The target was a fibronectin type-III domain-containing protein from Micromonospora.

Target sequence: MSLRDNRENIALRWTYPAGASGPVVLAGAPSGRQPNAFETLPAGTTSFLVHGLDRTNDYCFTVAVVWSADTVGRSRQVCTRRR

Starting nanobody, numbered sequentially along the chain: QVQLVESGGGLVQPGGSLRLSCVASGFSFKYSHVAVVGWFRQAPGKEREGLSRIWGYRNPTTSYSDSVKGRFTISRDNAKNTVYLQMNSLKPEDTAVYYCAWSFFGGFSEDEYDYWGQGTQVTVSS

This is the structural model for those sequences.
Amino acid sequence: MSLRDNRENIALRWTYPAGASGPVVLAGAPSGRQPNAFETLPAGTTSFLVHGLDRTNDYCFTVAVVWSADTVGRSRQVCTRRR
Amino acid sequence: QVQLVESGGGLVQPGGSLRLSCVASGFSFKYSHVAVVGWFRQAPGKEREGLSRIWGYRNPTTSYSDSVKGRFTISRDNAKNTVYLQMNSLKPEDTAVYYCAWSFFGGFSEDEYDYWGQGTQVTVSS
């Protein structure tokens, strides 16, 4: 997963792994807090724009791909660097 | 600065219903899809418990703790900047002070929330 901080939004991008067929789950949090899921996207989705965050704070994100009911592939966390 | 005010608490008999309101100011739900309002409650001698969350842009997403799933419904009116908690099939064990809380990405844990209302008492008793 990669992150682009555009001021008014945060652009997230990732690769949808070959062989997966499930939805994409995005999780986020303010820096230093545990991420919570905030968006579930259709299978194959590779990007998302996050709006409406506080411009002065840092936020961290992960992406997970659901392969099956019991199998989830999760990215490393990526964070803004606003401080 | 976000401010939250709860209302709608009171005394109700077992099996009854109440609808709580949480009016937000200093923030608009229309412009952030990751701002979360959560409902919490605290019974005497117990820790504050997360009950329900609502977030999202136009079509909000909701989630519920197992203890209230099927009985409580969270909803939001963006025009009034207000979140509601409809509580049905109330039991004596639902007696508590109910709070709404706000943060970006907040979950069911109280330490994930930055702004809190002052609370409204709900008492379920015959």

The structures and the effect of each mutation were inferred from computational predictions rather than measured.

## Design 1: position 55

Arginine in place of the binder's Trp55, in CDR2, was predicted to diminish binding greatly. The tryptophan had rested against target Phe38 and hydrogen-bonded to its backbone. Arginine kept both interactions and added a salt bridge to target Glu39, so the contacts alone did not explain the loss. Possibly a flexible, charged side chain covered the phenyl ring less well than a flat indole. The starting nanobody remained the running best.

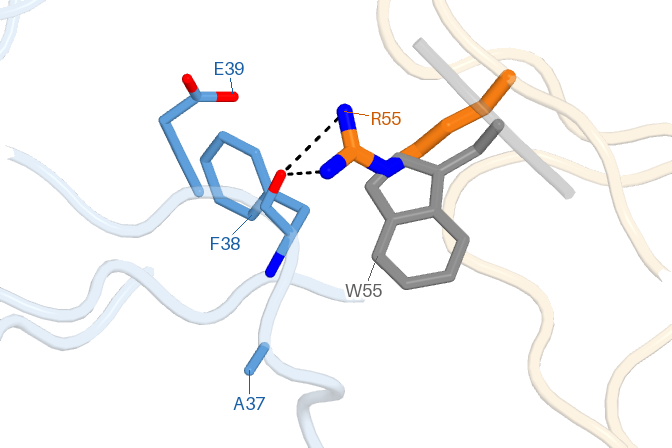
Arginine (orange) in place of binder Trp55 (gray), with target Ala37, Phe38 and Glu39 (blue). Dashes in these pictures mark polar contacts in a single prediction; only those that persist from model to model count as bonds in the text.

## Design 2: position 31

With threonine in place of the binder's Tyr31, in CDR1, predicted binding was improved. Both residues only grazed target His51 and Gly52, and no new contact accounted for the gain. A compact, β-branched side chain may have suited the shape of the loop better than a large ring. This design became the running best, and Thr31 was carried forward.

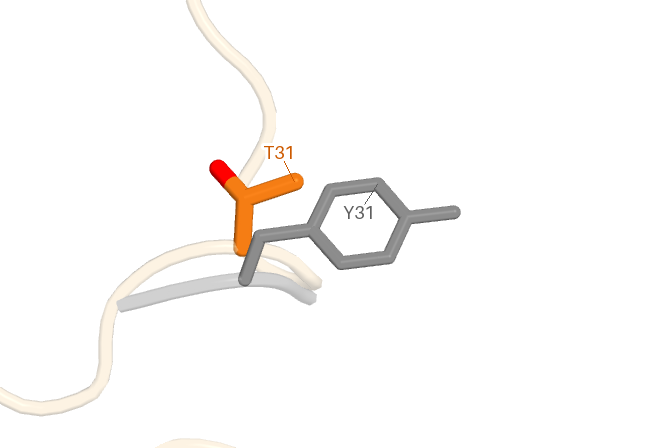
Threonine in place of binder Tyr31, with no target residue near enough to be drawn.

## Design 3: position 31

Serine in place of the binder's new Thr31 underperformed the running best in silico by a wide margin. The light touch on target His51 and Gly52 gave way to no persistent contact. Serine retains threonine's hydroxyl but lacks its methyl group, which suggested that the small branched shape mattered more than the hydroxyl, a group that tyrosine also carries. Thr31 was kept.

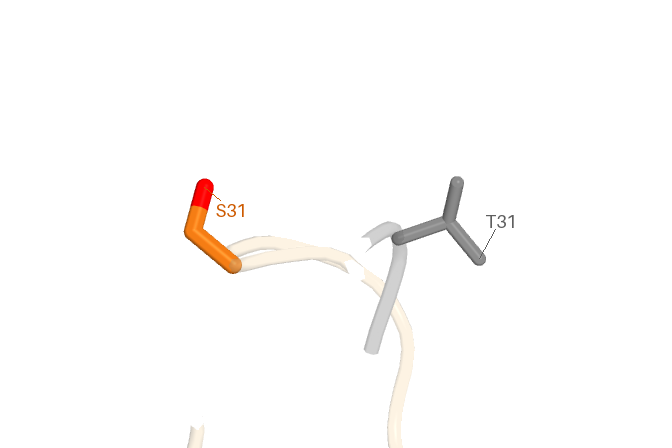
Serine in place of binder Thr31, with the earlier binder superimposed on the new pose.

## Design 4: position 106

Serine in place of Gly106, in CDR3, made the nanobody far less likely to bind, by the model. The glycine had brushed target Asn36, whereas the mutant could not be placed on the target with confidence. Glycine fits tight spaces and allows backbone angles that other residues disfavor, and either property may have helped to position the neighboring binder residue Phe105. The mutation was dropped.

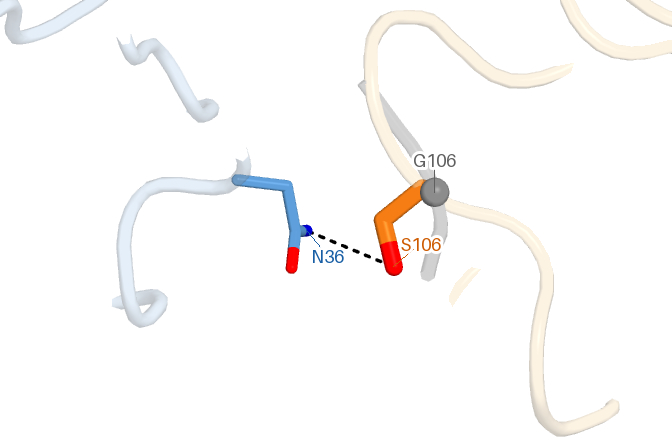
Serine in place of binder Gly106, shown with target Asn36.

## Design 5: position 114

Predicted binding was sharply reduced by isoleucine in place of the binder's Asp114. This CDR3 aspartate had formed a salt bridge with Arg33, in a loop of the target. Isoleucine offers neither a charge nor a side-chain hydrogen-bond acceptor to a guanidinium group, and no reliable complex emerged. The charge pair probably helped to anchor CDR3, and Asp114 was retained.

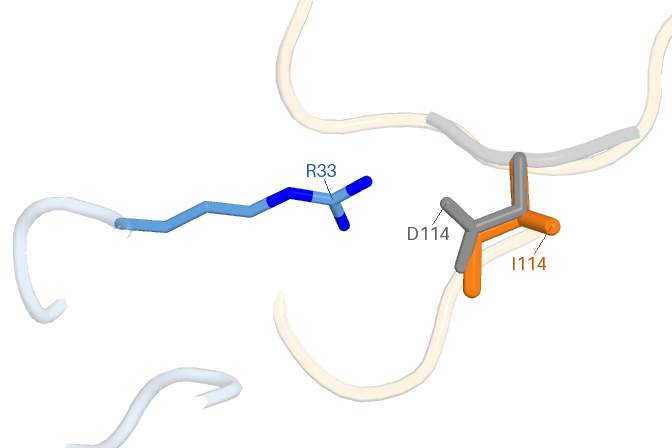
Isoleucine in place of binder Asp114 beside target Arg33, with the variant superimposed on the earlier design's pose.

## Design 6: position 105

Histidine in place of the binder's Phe105, in CDR3, was predicted to diminish binding severely. The phenylalanine had nestled among target Gly28, Ala29, Phe38, Leu53, Tyr59 and Phe61, while its backbone hydrogen-bonded to target Asn36. With histidine, the binding mode became uncertain. This largely nonpolar patch, built mostly from the target's strands, was probably a poor setting for a smaller ring whose nitrogens need polar partners. Phe105 stayed.

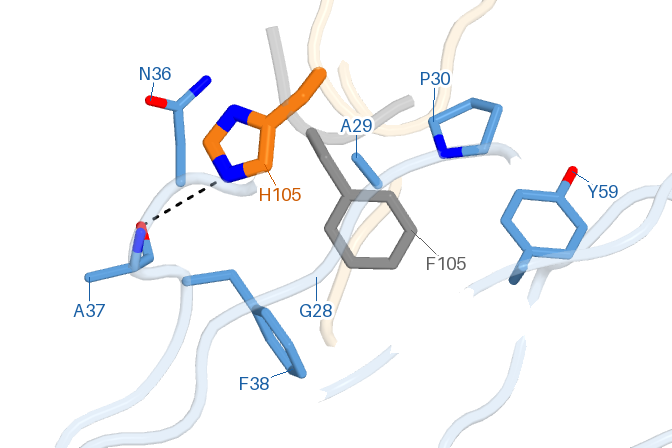
Histidine in place of binder Phe105, among target Gly28, Ala29, Pro30, Asn36, Ala37, Phe38 and Tyr59.

## Design 7: position 32

The design with tyrosine in place of the binder's Ser32, in CDR1, heavily underperformed in silico. Serine had lain against target Gly52 and hydrogen-bonded to its backbone. Tyrosine contacted target Gly52 and Leu53 but did not make that bond.

Other contacts shifted as well. Binder His33 exchanged its hydrogen bond to the backbone of target His51 for one to target Glu39, binder Val34 lost touch with target Leu53, and binder Ser103 gained a hydrogen bond to target Arg33. The bulky ring seemed to have disturbed the close fit of CDR1 against the target loop, and it was not kept.

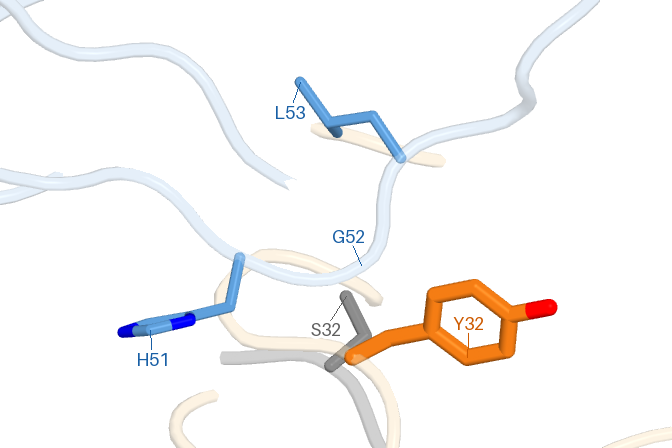
Tyrosine in place of binder Ser32, shown with target His51, Gly52 and Leu53.

## Design 8: position 33

With phenylalanine in place of His33, also in CDR1, the model rated the nanobody much less likely to bind. The histidine had pressed against target Phe48, Val50 and His51 and hydrogen-bonded to the backbone of His51. The mutant had no dependable placement. Phenylalanine is aromatic too, but its greater size or lack of ring nitrogens may have fitted poorly where the target's strand turned into a loop. The running best was unchanged.

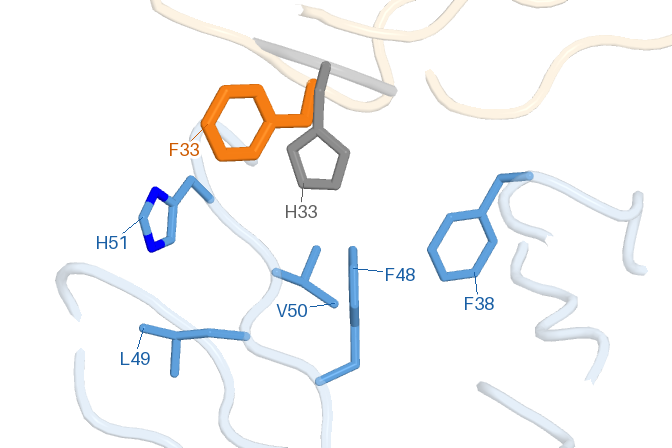
Phenylalanine in place of binder His33, near target Phe38, Phe48, Leu49, Val50 and His51.

## Design 9: position 111

Leucine in place of the binder's Asp111, in CDR3, reduced predicted binding. Either residue made only glancing contact with target Arg33, but in the mutant, binder Trp55 no longer rested on target Phe38. Removing a negative charge near the arginine may have weakened a longer-range attraction or shifted the way the binder sat. Asp111 was retained.

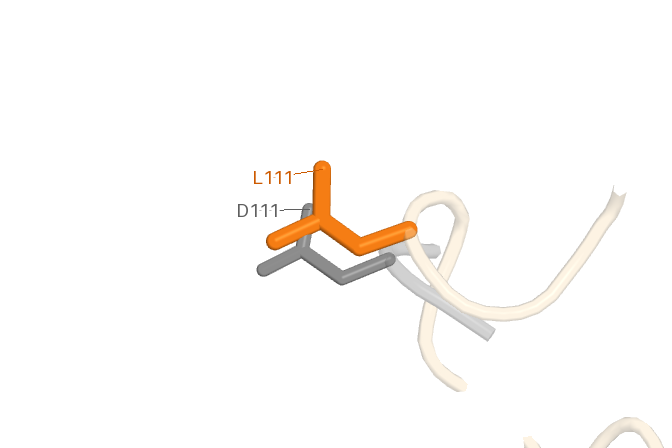
Leucine in place of binder Asp111, with no target residue near enough to be drawn.

## Design 10: position 55

Arginine in place of the binder's Trp55, now in a design carrying Thr31, underperformed the running best in silico. As in design 1, arginine preserved the contact with target Phe38 and the hydrogen bond to its backbone, and added a salt bridge to target Glu39. Salt bridges on a protein surface often yield little because both charges must shed water, and this one apparently did not make up for the indole. The mutation was again discarded.

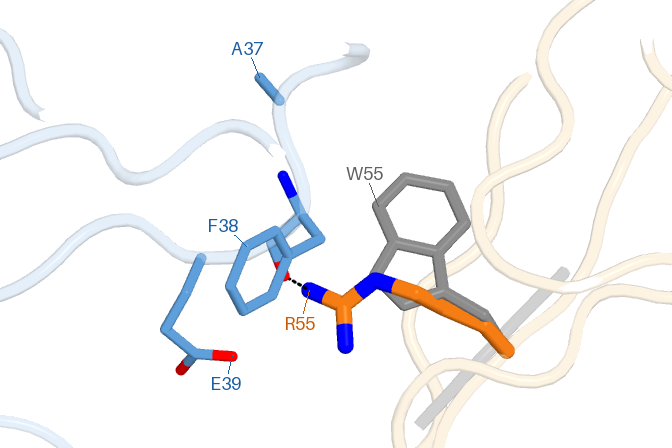
Arginine in place of binder Trp55, shown with target Ala37, Phe38 and Glu39.

## Design 11: position 55

Valine in place of the binder's Trp55 was predicted to diminish binding. Valine still touched target Phe38 but lost the hydrogen bond to its backbone. Binder His33 gained a backbone-to-backbone hydrogen bond with target His51, and binder Arg53 bonded to the backbone of target Ala37. However, binder Phe104 parted from target Gly52 and Tyr59, and binder Glu112 lost its backbone hydrogen bond to target Arg33.

Together with the arginine designs, this suggested that a broad aromatic ring helped to seat the binder in a way that neither a hydrogen-bond donor nor a small hydrophobic group could match. Trp55 stayed.

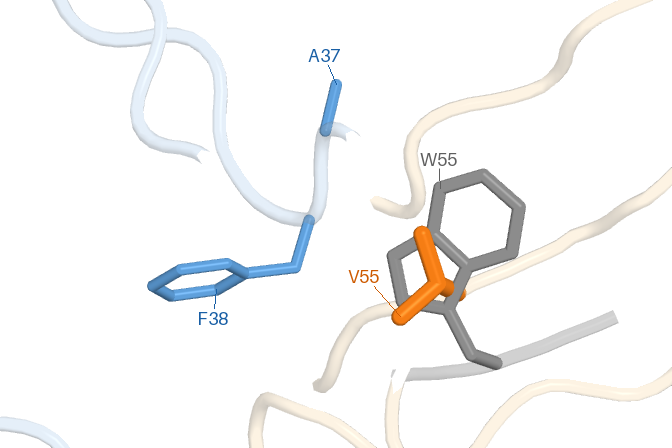
Valine in place of binder Trp55, beside target Ala37 and Phe38.

## Design 12: position 105

Predicted binding was greatly reduced with valine in place of the binder's Phe105. The phenyl ring had spanned the patch around target Phe38, Leu53, Tyr59 and Phe61, and without it the model found no convincing arrangement of the two proteins. Valine is nonpolar but short, while the histidine of design 6 was aromatic but polar, so the site appeared to need both size and hydrophobicity. Valine was not carried forward.

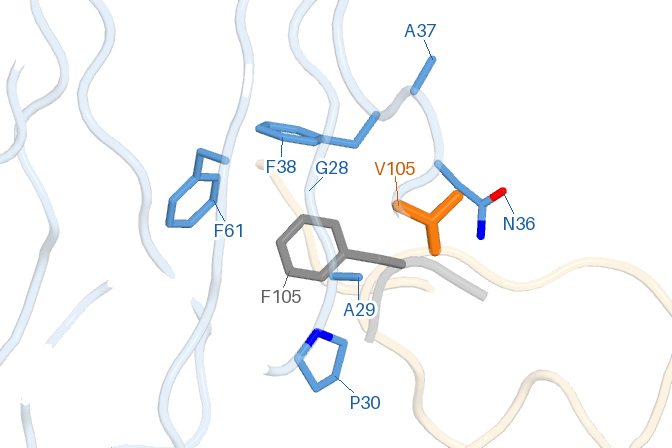
Valine in place of binder Phe105, among target Gly28, Ala29, Pro30, Asn36, Ala37, Phe38 and Phe61.

## Design 13: position 102

Arginine in place of Trp102, at the start of CDR3, left the nanobody far less likely to bind, by the model. The tryptophan had made no consistent contact with the target, so lost contacts could not explain why the mutant's placement was uncertain. The indole may have supported CDR3 from within the binder, a role poorly suited to a charged side chain. Trp102 was kept.

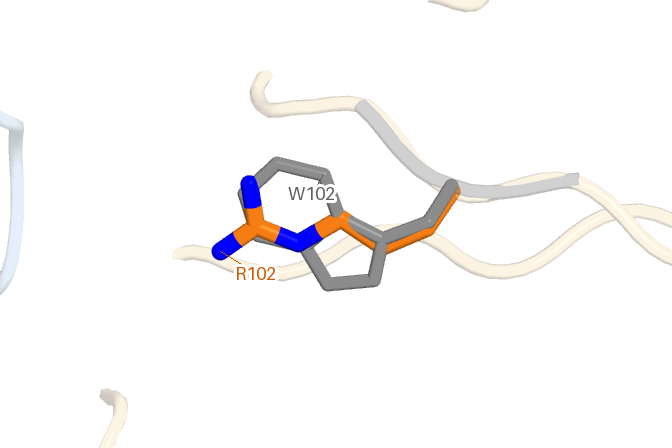
Arginine in place of binder Trp102, with the variant superimposed on the earlier design's pose.

## Design 14: position 103

Aspartate in place of the binder's Ser103, in CDR3, underperformed in silico. Serine had only skimmed target Arg33, whereas aspartate formed a salt bridge with it. At the same time, binder His33 lost its hydrogen bond to the backbone of target His51, and binder Phe104 lost contact with target Gly52. Because the arginine already paired with binder Asp114, another acid may have added little while drawing the binder away from the target's His51–Gly52 loop. Ser103 remained.

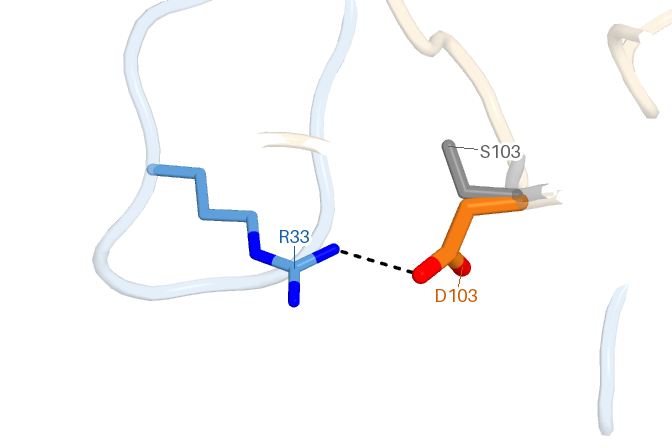
Aspartate in place of binder Ser103, shown with target Arg33.

## Design 15: position 104

Glutamine in place of the binder's Phe104 was predicted to diminish binding drastically. This CDR3 ring had covered target Gly52, Leu53 and Tyr59, next to the patch occupied by binder Phe105. The mutant gave no trustworthy complex, probably because a flexible, polar amide could not replace a flat hydrophobic face over these residues. The running best stood.

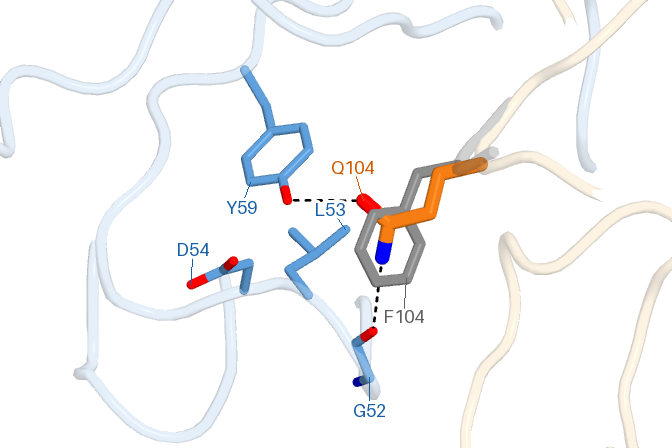
Glutamine in place of binder Phe104, near target Gly52, Leu53, Asp54 and Tyr59.

## Design 16: position 34

Tyrosine in place of the binder's Val34, in CDR1, was predicted to boost binding. Valine had contacted target Phe38, Val50 and Leu53, and tyrosine kept these partners while also reaching target Phe48. Binder Ser103 gained a hydrogen bond to target Arg33. In exchange, binder Ser32 no longer lay against target Gly52, and binder His33 gave up both its contact with target Phe48 and its hydrogen bond to the backbone of target His51.

Fuller coverage of this hydrophobic surface by the larger ring apparently outweighed those losses. The design, carrying Thr31 and Tyr34, became the running best.

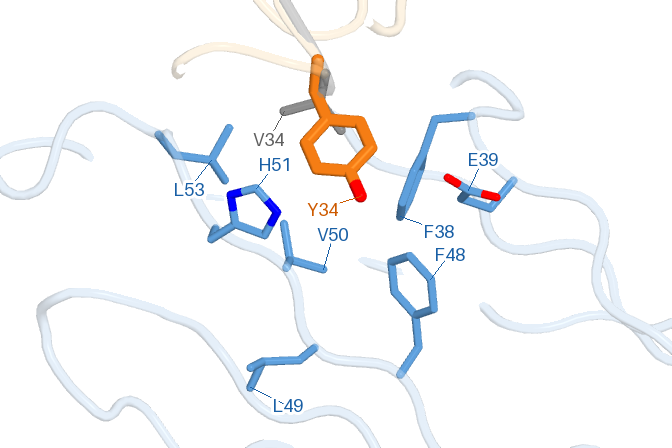
Tyrosine in place of binder Val34, with nearby target residues including Phe38, Phe48, Val50 and Leu53.

## Design 17: position 53

With glutamate in place of the binder's Arg53, in CDR2, predicted binding was reduced far below that of the new running best. The arginine had only marginal contact with target Asn36, yet the mutant could not be positioned reliably. So slight a contact did not explain the result. Reversing the charge may have upset interactions within the binder, whose CDR3 was already acidic. Arg53 was retained.

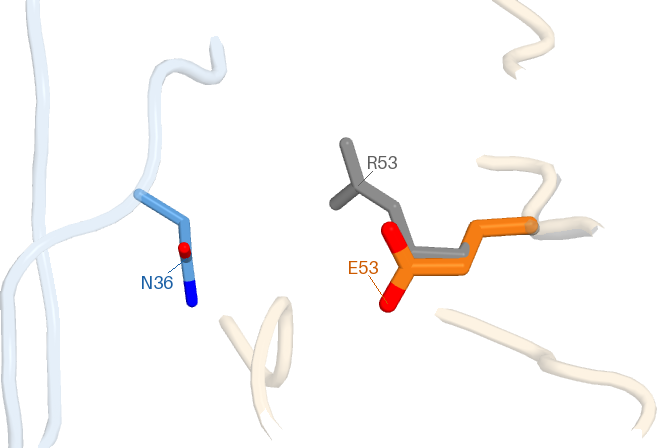
Glutamate in place of binder Arg53 beside target Asn36, with the variant superimposed on the earlier design's pose.

## Design 18: position 113

Valine in place of the binder's Tyr113, in CDR3, strongly underperformed in silico. The tyrosine had scarcely reached target Arg33, and direct contacts did not account for the mutant's lack of a well-defined binding mode. The ring may have braced the stretch of loop that presented binder Glu112 and Asp114 to the target. The mutation was not kept.

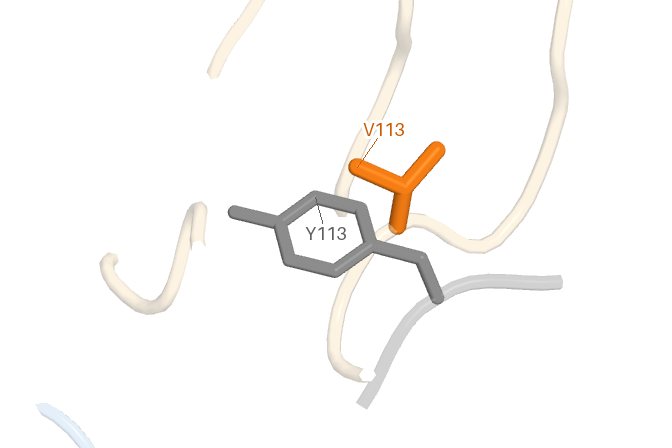
Valine in place of binder Tyr113, with no target residue near enough to be drawn.

## Final design and preferences of the target

The best design overall was design 16, with threonine in place of Tyr31 and tyrosine in place of Val34. It far outperformed the starting nanobody in silico, and its interface was predicted with confidence.

Final sequence: QVQLVESGGGLVQPGGSLRLSCVASGFSFKTSHYAVVGWFRQAPGKEREGLSRIWGYRNPTTSYSDSVKGRFTISRDNAKNTVYLQMNSLKPEDTAVYYCAWSFFGGFSEDEYDYWGQGTQVTVSS

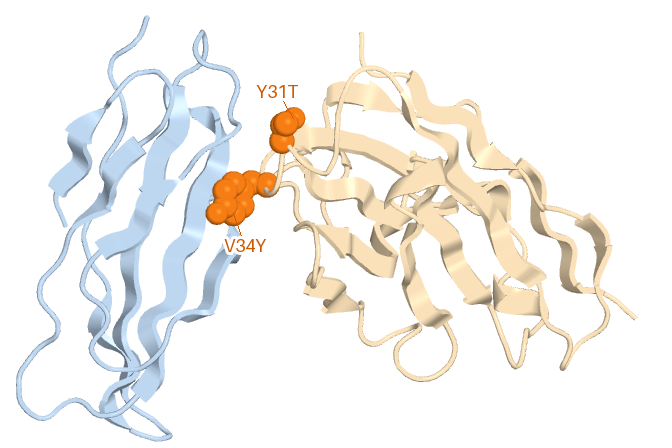
The final complex, with the target in pale blue, the binder in pale orange and the side chains that differ from the start as orange spheres.

The predictions favored a binder that covered the target's hydrophobic surface around Phe38 and Leu53 with large aromatic side chains. Binder Phe105 lay on the patch extending to target Tyr59 and Phe61, binder Phe104 covered target Gly52, Leu53 and Tyr59, and binder Tyr34 reached across to target Phe48 and Val50. Binder Trp55 combined contact with target Phe38 and a hydrogen bond to its backbone.

Around these rings, the predictions favored specific polar partners. Target Arg33 was held by the acidic side chain of binder Asp114 and by hydrogen bonds with binder Ser103 and the backbone of binder Glu112. Target Asn36 bonded to binder Glu112 and the backbone of binder Phe105. Near the target's His51–Gly52 loop, the preferred binder residues among those tried were a branched threonine at 31, a small serine at 32 and histidine at 33.

The predictions disfavored smaller or more polar replacements for the rings at binder positions 55, 104 and 105, added bulk at 32 or 106, and hydrophobic replacements for the acids at 111 and 114. New salt bridges from positions 55 and 103 came with weaker predicted binding. Binder Arg53, Trp102 and Tyr113 also did not tolerate the mutations tried, so little contact with the target was no sign that a residue could be freely replaced.